Substitutions in a minibinder against adenosylcobinamide kinase

The target is adenosylcobinamide kinase from Eubacteriales.

Target sequence, possibly a single domain: MKLIVGGMAQGKTAYLQKMAPRAVQNMADGRKWDWTSGEKPAAISHLEELIRRLLAEQEEPIAWLERYVKGSPKTVFLCTEVGNGIVPMKREERDWRETVGRACCMLAKQAHCVVRVSCGIGIVIKGEWQ

Starting minibinder: GVEEFVKRLKSLGFDKDEEYAALIEKLANVLAAASEDTQKAVLEIFQENMPEAEEDFEYYKGRMSPEEYKAEVAEYLESLIALVEALMQ

Here is the predicted structure of the unmutated complex.
Amino acid sequence: MKLIVGGMAQGKTAYLQKMAPRAVQNMADGRKWDWTSGEKPAAISHLEELIRRLLAEQEEPIAWLERYVKGSPKTVFLCTEVGNGIVPMKREERDWRETVGRACCMLAKQAHCVVRVSCGIGIVIKGEWQ
Amino acid sequence: GVEEFVKRLKSLGFDKDEEYAALIEKLANVLAAASEDTQKAVLEIFQENMPEAEEDFEYYKGRMSPEEYKAEVAEYLESLIALVEALMQ
């Protein structure tokens, strides 16, 4: 599987569109995707918001993602780098950001390719795009 | 070109805060100092990415604290400035 990270508005989907347009055509939006539907999309955007929704449903997002990747090893995840938080910050927001960070670390260890995108430009920080 | 892009950024409400207005002014100044070829290259990149940026900002406005949203907008504007500066070298 591949992991694409970058800050808000940095063009992660635009980058994927250049690299794998068919993956974008079969992309689930993590902000609204029904993870119970049985769908196996080629890509999942807004992984940080999928994690927020998993937490809200009292799932364990890291364990959930570990299971998901075993069943869907070719998935491309697009995740917003969250962590520019300013005080005050609610406990739920801190837990969410910590969970996103842990999930991205777990996914990066398993990924054969990790790309960081800034202004639509990707820098491969692990492996190769294949 | 530059004026059109800056106008588009302002239409997103980025210039309604004193810090946003300062960053937008800095971006406009750096763009104006760049060569015509650099301006064209950077604006093509920004315009290509702009629909995704607009969707993200629309989604998150009201879904995070005002302070967090402000920090994300500032980081976005700073990344645009950094790209222009990198391409001017």
């Amino acid at each position: 599987m591949k992991l694409i990270v970058g800050g808000m508005a940095q063009g992660k989907t635009a980058y994927l569109q250049k690299m794998a347009p068919r993956a974008v055509q079969n992309m689930a939006d993590g902000r609204k995707w029904d993870w119970t539907s049985g769908e196996k999309p080629a890509a999942i955007s807004h992984l940080e918001e999928l994690i927020r929704r998993l937490l809200a449903e009292q799932e364990e997002p890291i364990a959930w993602l570990e299971r998901y990747v075993k069943g869907s090893p070719k998935t491309v995840f697009l995740c917003t780098e969250v962590g520019n938080g300013i005080v005050p910050m609610k406990r739920e927001e801190r837990d969410w950001r910590e969970t996103v960070g842990r999930a991205c670390c777990m996914l990066a260890k398993q990924a054969h390719c990790v790309v960081r995108v800034s202004c639509g430009i990707g820098i491969v920080i692990k492996g190769e795009w294949q | 070109g530059v004026e059109e892009f800056v106008k588009r950024l302002k239409s997103l409400g980025f210039d309604k805060d004193e810090e946003y207005a300062a960053l937008i002014e800095k971006l406009a100044n750096v763009l104006a100092a760049a060569s015509e070829d650099t301006q064209k290259a950077v604006l093509e990149i920004f315009q290509e990415n702009m629909p995704e940026a607009e969707e993200d900002f629309e989604y998150y406005k009201g879904r995070m604290s005002p302070e967090e949203y402000k920090a994300e907008v500032a980081e976005y504007l700073e990344s645009l400035i950094a790209l222009v500066e990198a391409l001017m070298q």

The structures and the effects on binding described here are all computed predictions, and none has been measured.

The first variant combines p.Glu55Trp and p.Met64Val, which make for a far worse predicted binder. In the starting design, binder Glu55 on helix 3 forms a salt bridge with target Arg31, and Met64 in the following loop rests against target Met8. Tryptophan removes the charge, while valine is shorter and less flexible than methionine. The variant cannot be placed reliably on the target, and either change could be responsible. The starting sequence remains the working design.

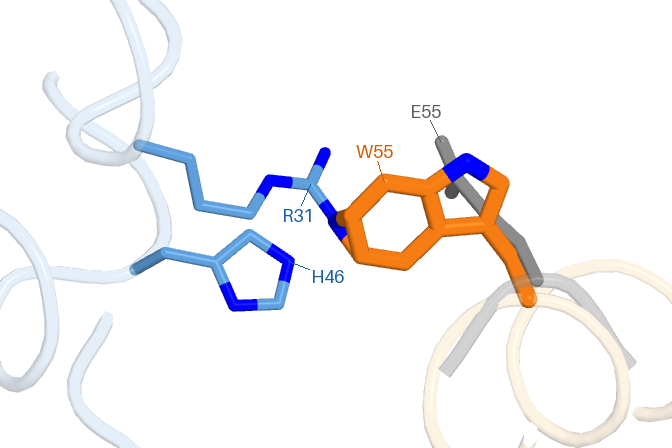
Binder p.Glu55Trp, with the old side chain in gray, the new one in orange, and target Arg31 and His46 in blue. These views use one predicted model apiece and draw its polar contacts as dashes; the description keeps to bonds found in a majority of the models.

Next is p.Glu52Gln alone, and predicted binding deteriorates sharply. Binder Glu52, on helix 3, lies against target Gly11 and Thr13 and hydrogen bonds to the backbone of target Lys12, Thr13 and Ala14. This is the start of a target helix, where exposed backbone NH groups tend to welcome a negative charge. Glutamine is nearly the same size but neutral, and it leaves no dependable binding geometry, which suggests that the site needs the carboxylate itself. Glu52 stays.

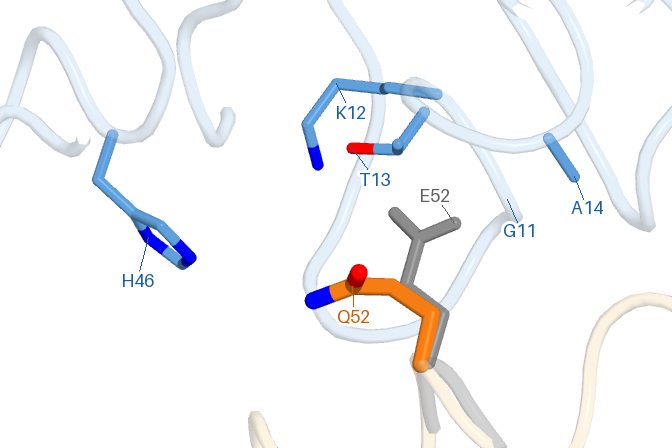
Binder p.Glu52Gln with target Gly11, Lys12, Thr13 and Ala14.

Together, p.Asn49His, p.Glu55Asp and p.Tyr59Lys render the binder less potent in the prediction, and they are dropped. All three lie on helix 3, where Asn49 hydrogen bonds to the backbone of target Cys119, Glu55 pairs with target Arg31, and Tyr59 lies against target Arg31 and Glu49. A lysine beside that arginine could be unfavorable, but the modelled complex is too uncertain to show new contacts or assign blame.

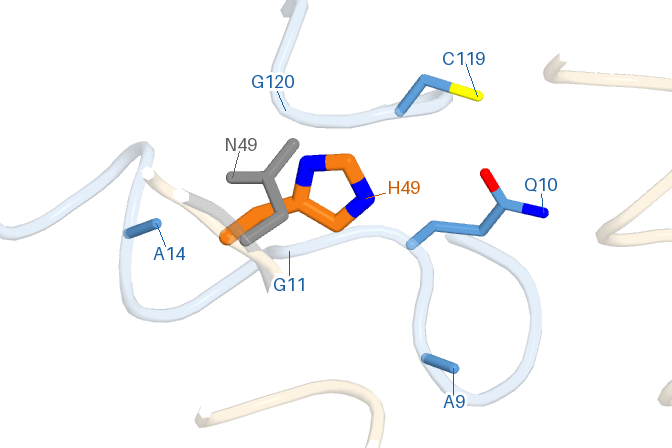
Binder p.Asn49His with target Gln10, Gly11 and Cys119.

With p.Glu55Asp by itself, the binder's predicted hold on the target tightens. The salt bridge to target Arg31 is present before and after, so the contacts alone do not explain the gain. Aspartate is one methylene shorter and may give up less freedom in making the same ion pair. The result also points toward His49 or Lys59 as the trouble in the previous variant. Asp55 enters the working design.

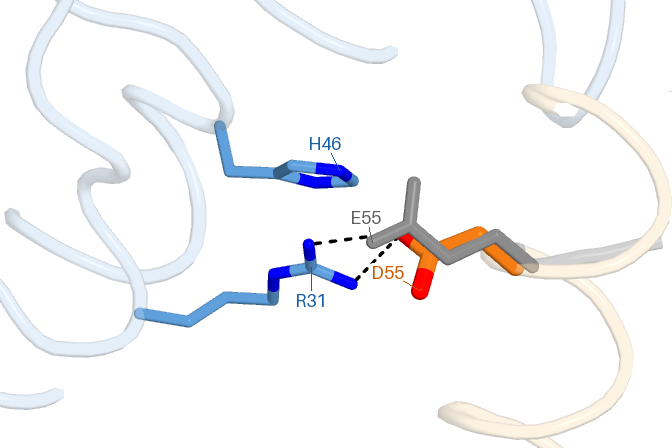
Binder p.Glu55Asp with target Arg31 and His46.

The pair p.Val2Ile and p.Ser79Asp makes for a worse computed binder and is not kept. Binder position 2, on helix 1, has no lasting contact with the target in either form. On helix 4, Asp79 hydrogen bonds to target Gln10 as the serine does, but binder Asn49 loses its bond to the backbone of target Cys119. A charged group may be costly where a small neutral hydroxyl already serves, though it is not tested alone.

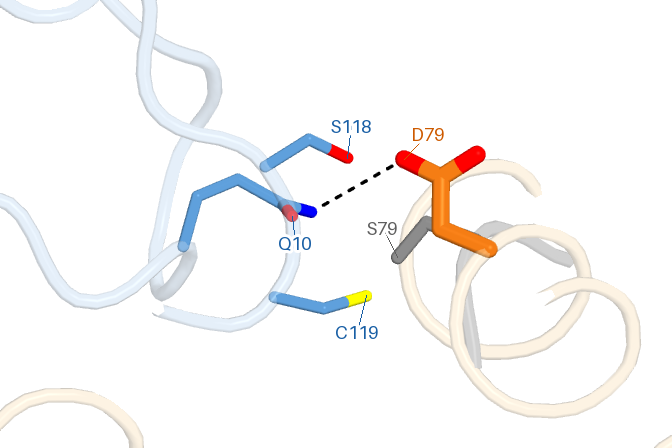
Binder p.Ser79Asp with target Gln10, Ser118 and Cys119.

For p.Asp56Gln, p.Glu68Pro and p.Leu80Ile, predicted binding deteriorates relative to the working design. Binder Asp56, on helix 3, sits against target Met8 and Ala9 and hydrogen bonds to the Ala9 backbone and to target His46. Glutamine keeps the backbone bond but trades the His46 bond for one to target Thr80. On helix 4, Pro68 touches target Ile86 and Pro88, gives up a salt bridge to target Arg97, and may strain the helix. Ile80 loses a marginal contact with target Cys119. New contacts appear elsewhere, including binder Phe46 with target Cys119 and binder Ser65 with target Glu93, but they evidently do not compensate, and the set is discarded.

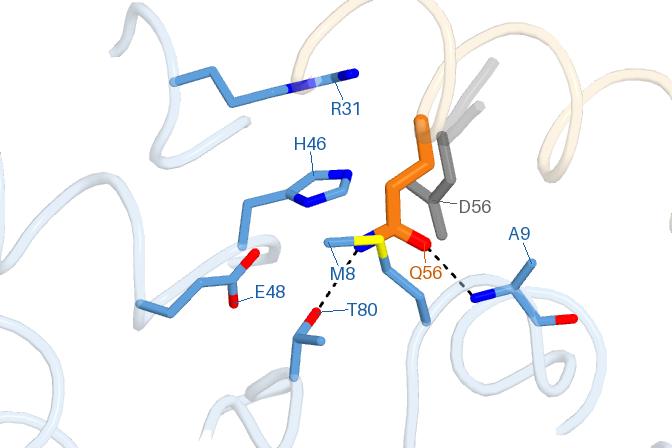
Binder p.Asp56Gln with target Met8, Ala9, His46 and Thr80.

Combining p.Asn49Val, p.Tyr59Lys and p.Glu72Ile is predicted to render the binder far less potent, so none is retained. Valine has no side-chain group to bond with the backbone of target Cys119. Lysine removes the ring lying against target Arg31 and Glu49, along with the tyrosine's hydrogen bond to the latter. Isoleucine replaces a helix 4 glutamate that touches target Met8. No trustworthy arrangement of the complex emerges, as in the earlier variant containing Lys59, which makes that residue a suspect without isolating it.

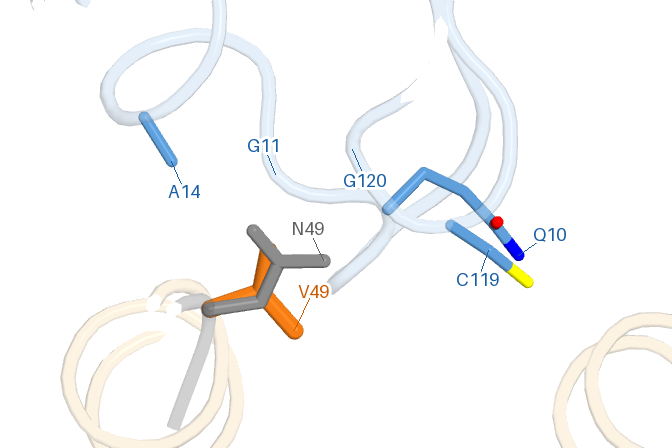
Binder p.Asn49Val with target Gly11, Ala14 and Cys119.

With p.Asp55Glu, p.Glu75Arg and p.Leu83Val, the modelled hold loosens, and the working design stands. Glu55 still pairs with target Arg31 but undoes a favorable substitution. On helix 4, binder Glu75 hydrogen bonds to target Asn84, whereas Arg75 brings a positive charge close to target Arg116, where repulsion is plausible. Val83 preserves the contact with target Cys119. Binder Asp56 also slips off target Met8, and Tyr59 loses its bond to target Glu49, so there are several possible costs.

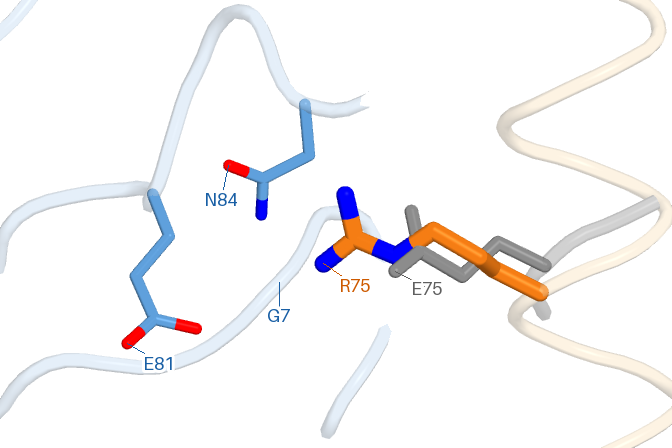
Binder p.Glu75Arg with target Gly7, Glu81 and Asn84.

Against the target, p.Asn49Thr with p.Glu68Ala makes for a better predicted binder. Thr49 gives up the hydrogen bond to the backbone of target Cys119 and settles against target Gly11. Ala68 loses both the contact with target Ile86 and the salt bridge to target Arg97, which it now only grazes. A compact threonine may fit well against the glycine, and alanine generally favors a helix, but the contribution of each is unknown. Polar contacts can evidently be lost while the design improves. Both substitutions are carried forward.

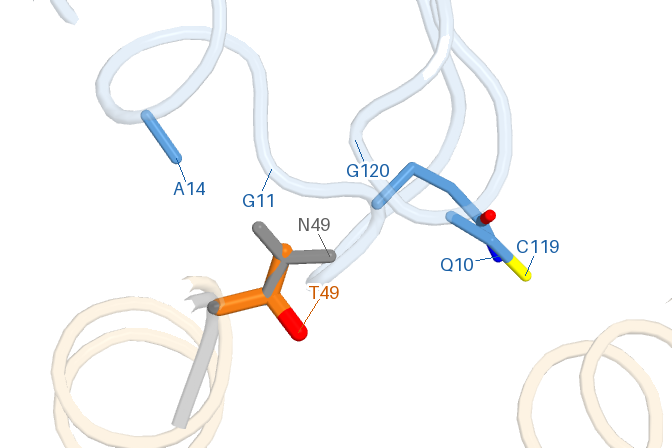
Binder p.Asn49Thr with target Gln10, Gly11 and Cys119.

When p.Tyr59Gln and p.Leu83Phe are introduced, computed binding deteriorates greatly. Gln59 touches and hydrogen bonds to target Arg31 but no longer engages target Glu49. Binder Arg63 pairs with that glutamate instead, while coming close to the like charge of target Arg52. Phe83 reaches target Cys119 and Ile121, yet binder Ile45 loses its own contact with that cysteine, perhaps through crowding. Binder Asp56 and Met64 also lose their packing against target Ala9 and Met8, respectively. The disturbance seems to spread across the interface, and neither substitution is kept.

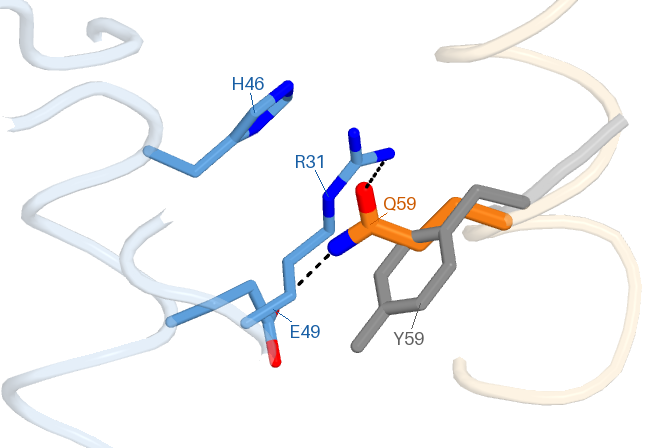
Binder p.Tyr59Gln with target Arg31, His46 and Glu49.

The single substitution p.Ile45Leu leaves the binder's predicted potency about the same. This helix 3 side chain shifts from target Cys119 to nearby Ile121, apparently exchanging one hydrophobic contact for another of similar worth. The working design keeps Ile45.

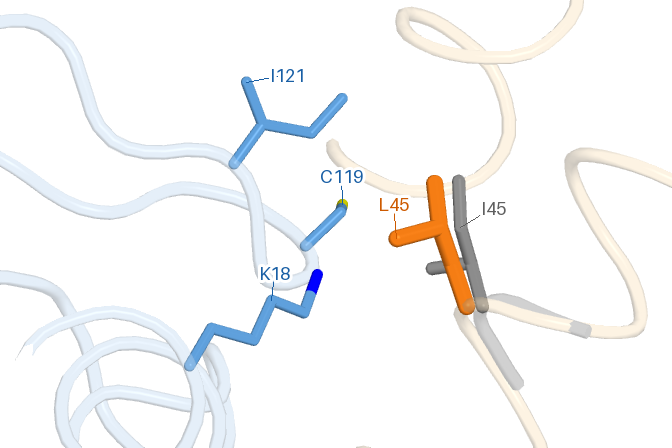
Binder p.Ile45Leu with target Lys18, Cys119 and Ile121.

With p.Glu48Thr, p.Asp56Leu and p.Glu72Phe, the expected hold loosens drastically. Three binder carboxylates disappear at once: Glu48 on helix 3, which pairs with target Lys18; Asp56, which bonds to target His46 and the Ala9 backbone; and Glu72, which lies against target Met8. Leucine resembles aspartate in shape but cannot make its side-chain hydrogen bonds, so it may leave polar target groups unsatisfied. That remains a guess, because the binder finds no well-defined position. The variant is set aside.

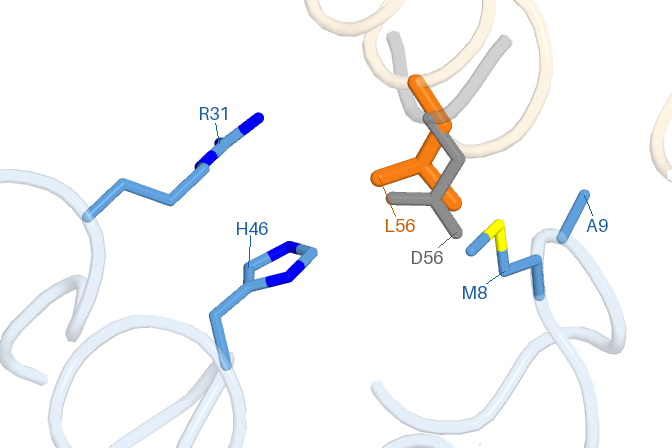
Binder p.Asp56Leu with target Met8, Ala9 and His46.

The set p.Phe57Met, p.Tyr60Leu and p.Glu72Lys makes for a much worse modelled binder and is dropped. On helix 3, binder Phe57 covers target Met8 and Ala9, while Tyr60 touches target Met8 and hydrogen bonds to target Glu48 and Glu49. All three new side chains contact only Met8, and binder Asp56 and Met64 again lose packing against target Ala9 and Met8. Tyrosine probably suits position 60 because it offers a ring to the methionine and a hydroxyl to the acids, whereas leucine supplies only nonpolar surface.

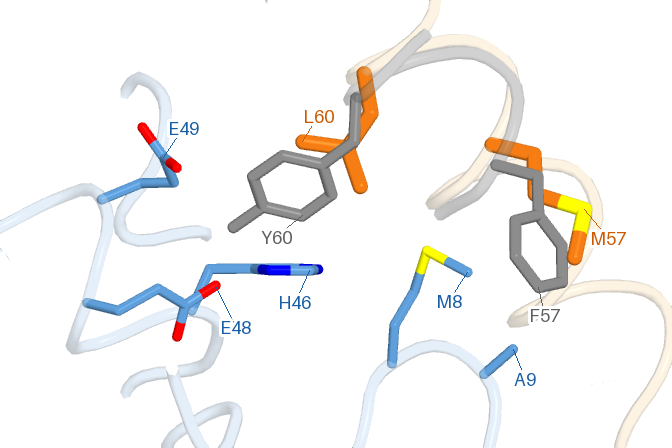
Binder p.Tyr60Leu and p.Phe57Met with target Met8, Ala9, Glu48 and Glu49.

For p.Met64Leu and p.Ser65Asn, in the loop between helices 3 and 4, predicted binding is essentially unchanged. Leu64 rests on target Trp96 where methionine touches target Met8. Ser65 only brushes target Glu93, whereas Asn65 bonds to it through the binder backbone and also bonds to the backbone of target Pro88. These additions bring no clear benefit, possibly because hydrogen bonds in a loop compete with water. The pair is not adopted.

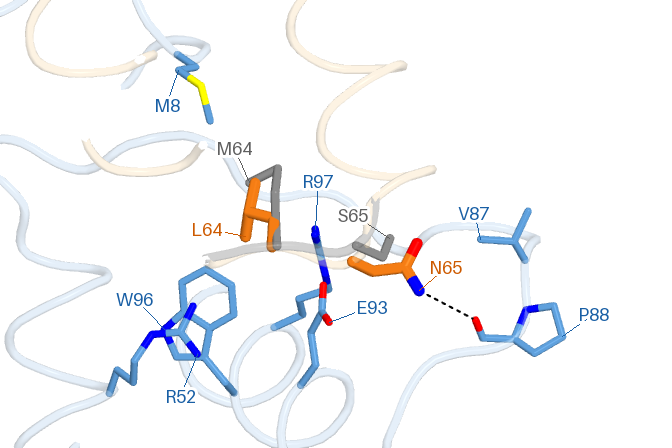
Binder p.Ser65Asn and p.Met64Leu with target Met8, Pro88, Glu93 and Trp96.

Restoring two starting residues through p.Asp55Glu and p.Ala68Glu renders the binder far less potent in the prediction. Glu55 maintains the salt bridge to target Arg31, while Glu68 only skims target Asn84 and Arg97 without regaining its old salt bridge. The direction agrees with the earlier preference for Asp55, and a poorly paired charge at position 68 may add a cost, but the contacts do not account for so large a drop. Asp55 and Ala68 remain.

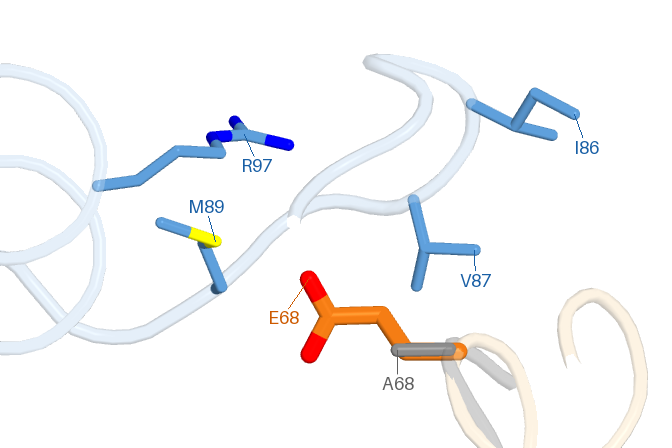
Binder p.Ala68Glu with target Ile86, Val87, Met89 and Arg97.

With p.Ala53Gly and p.Ser79Phe, the computed hold loosens greatly, and both are rejected. Binder Ala53, on helix 3, fits against target Ala9. Glycine hardly reaches it, and binder Asp56 loses its packing there too. Phe79 exchanges the serine's hydrogen bond to target Gln10 for contact with target Cys119. Glycine may leave a gap and weaken the helix, while phenylalanine may be too bulky for its site.

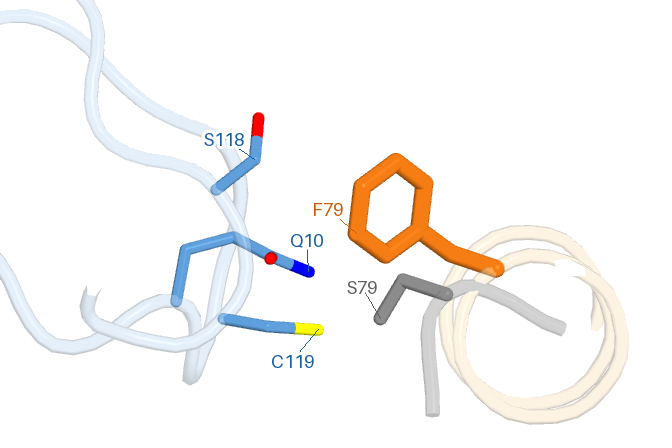
Binder p.Ser79Phe with target Gln10, Ser118 and Cys119.

Pairing p.Ala33Lys with p.Thr49Asn makes for a worse predicted binder. Position 33, on helix 2, has no persistent target contact before or after. Asn49 recovers its bond to the backbone of target Cys119 at the expense of packing against target Gly11, and binder Glu72 gains a salt bridge to target Arg97. The decline despite these polar contacts supports a preference for Thr49, although an indirect effect of Lys33 cannot be excluded. The working design is unchanged.

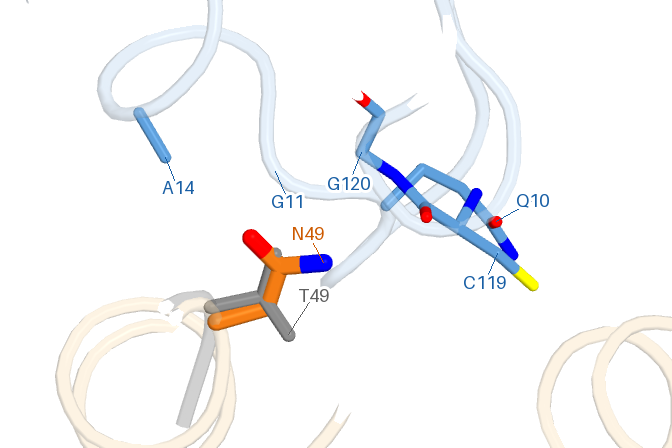
Binder p.Thr49Asn with target Gln10, Gly11 and Cys119.

For p.Met64Leu, p.Leu80Tyr and p.Ala86Lys, predicted binding improves, and all three join the working design. Leu64 again moves from target Met8 to Trp96. On helix 4, Tyr80 lies against target Cys119, which leucine scarcely reaches, while position 86 still makes no stable contact. Binder Ile45 also gains contact with target Ile121. Since Leu64 is part of an earlier neutral variant, fuller packing around Cys119 and Ile121 is an attractive explanation, but no variant isolates Tyr80.

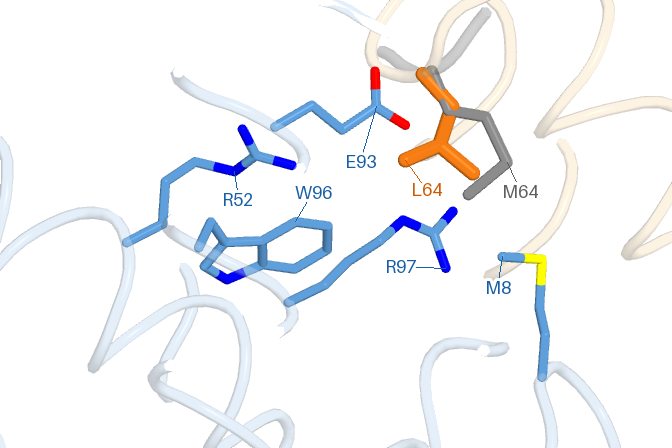
Binder p.Met64Leu with target Met8, Glu93 and Trp96.

On its own, p.Glu72Ile is predicted to render the binder less potent. In the working design, binder Glu72 now both touches target Met8 and hydrogen bonds to the backbone of target Gly83. Isoleucine keeps only the methionine contact, and binder Asp56 loses its packing against target Ala9. The site seems to favor a long side chain with a nonpolar stem and a tip that accepts hydrogen bonds, which also fits the poor showing of the variants containing Phe72 or Lys72. Glu72 is retained.

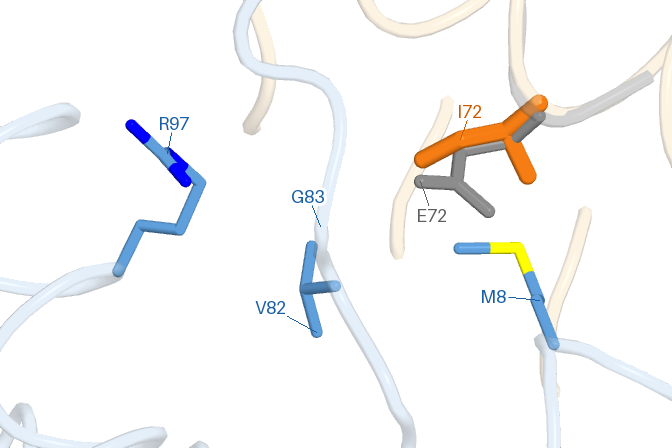
Binder p.Glu72Ile with target Met8, Val82, Gly83 and Arg97.

The best design overall carries p.Asn49Thr, p.Glu55Asp, p.Met64Leu, p.Glu68Ala, p.Leu80Tyr and p.Ala86Lys. It is predicted to bind far better than the starting design, and its interface is modelled with confidence.

Final sequence: GVEEFVKRLKSLGFDKDEEYAALIEKLANVLAAASEDTQKAVLEIFQETMPEAEDDFEYYKGRLSPEAYKAEVAEYLESYIALVEKLMQ

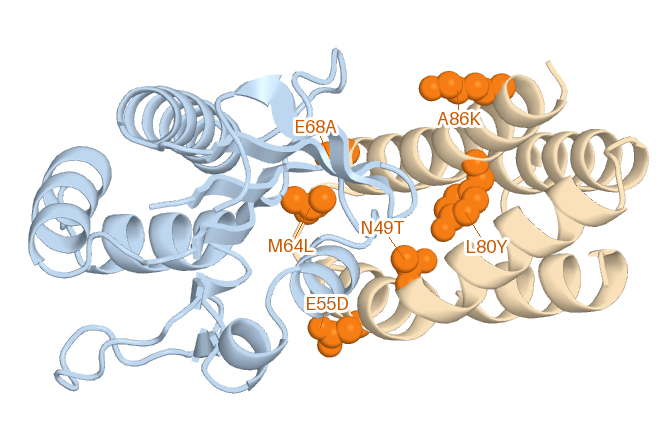
The whole final complex, with the target in pale blue, the binder in pale orange, and side chains that differ from the start as orange spheres.

For this target, the predictions favor a binder whose helix 3 presents well-placed acids. The clearest case is Glu52 at the backbone of target Lys12 to Ala14, where even glutamine is very costly. Aspartate is preferred to glutamate at binder position 55, opposite target Arg31. Binder Asp56 bonds to target Ala9 and His46, and binder Glu48 pairs with target Lys18, though these two are only changed alongside other positions.

Around target Met8 to Gly11, the favored design uses small residues at Thr49, Ala53 and Ser79, rings at Phe57 and Tyr76, and a Glu72 that also reaches the backbone of target Gly83. Binder Tyr59 and Tyr60 combine packing with hydrogen bonds to the target's acidic Glu48 and Glu49 patch. Binder Ile45, Tyr80 and Leu83 supply hydrophobic cover around target Cys119 and Ile121, with leucine tolerated at position 45, and binder Leu64 rests on target Trp96.

The predictions argue against neutralizing the central acids, replacing the helix 3 aromatics, or putting bulk or charge at binder position 79, although much of that evidence comes from combined substitutions. Loss of packing between binder Asp56 and target Ala9 recurs in poorer variants and is worth treating as a warning. An added hydrogen bond or salt bridge does not by itself signal better predicted binding, so preserving the fit around target Met8 to Ala14 comes first.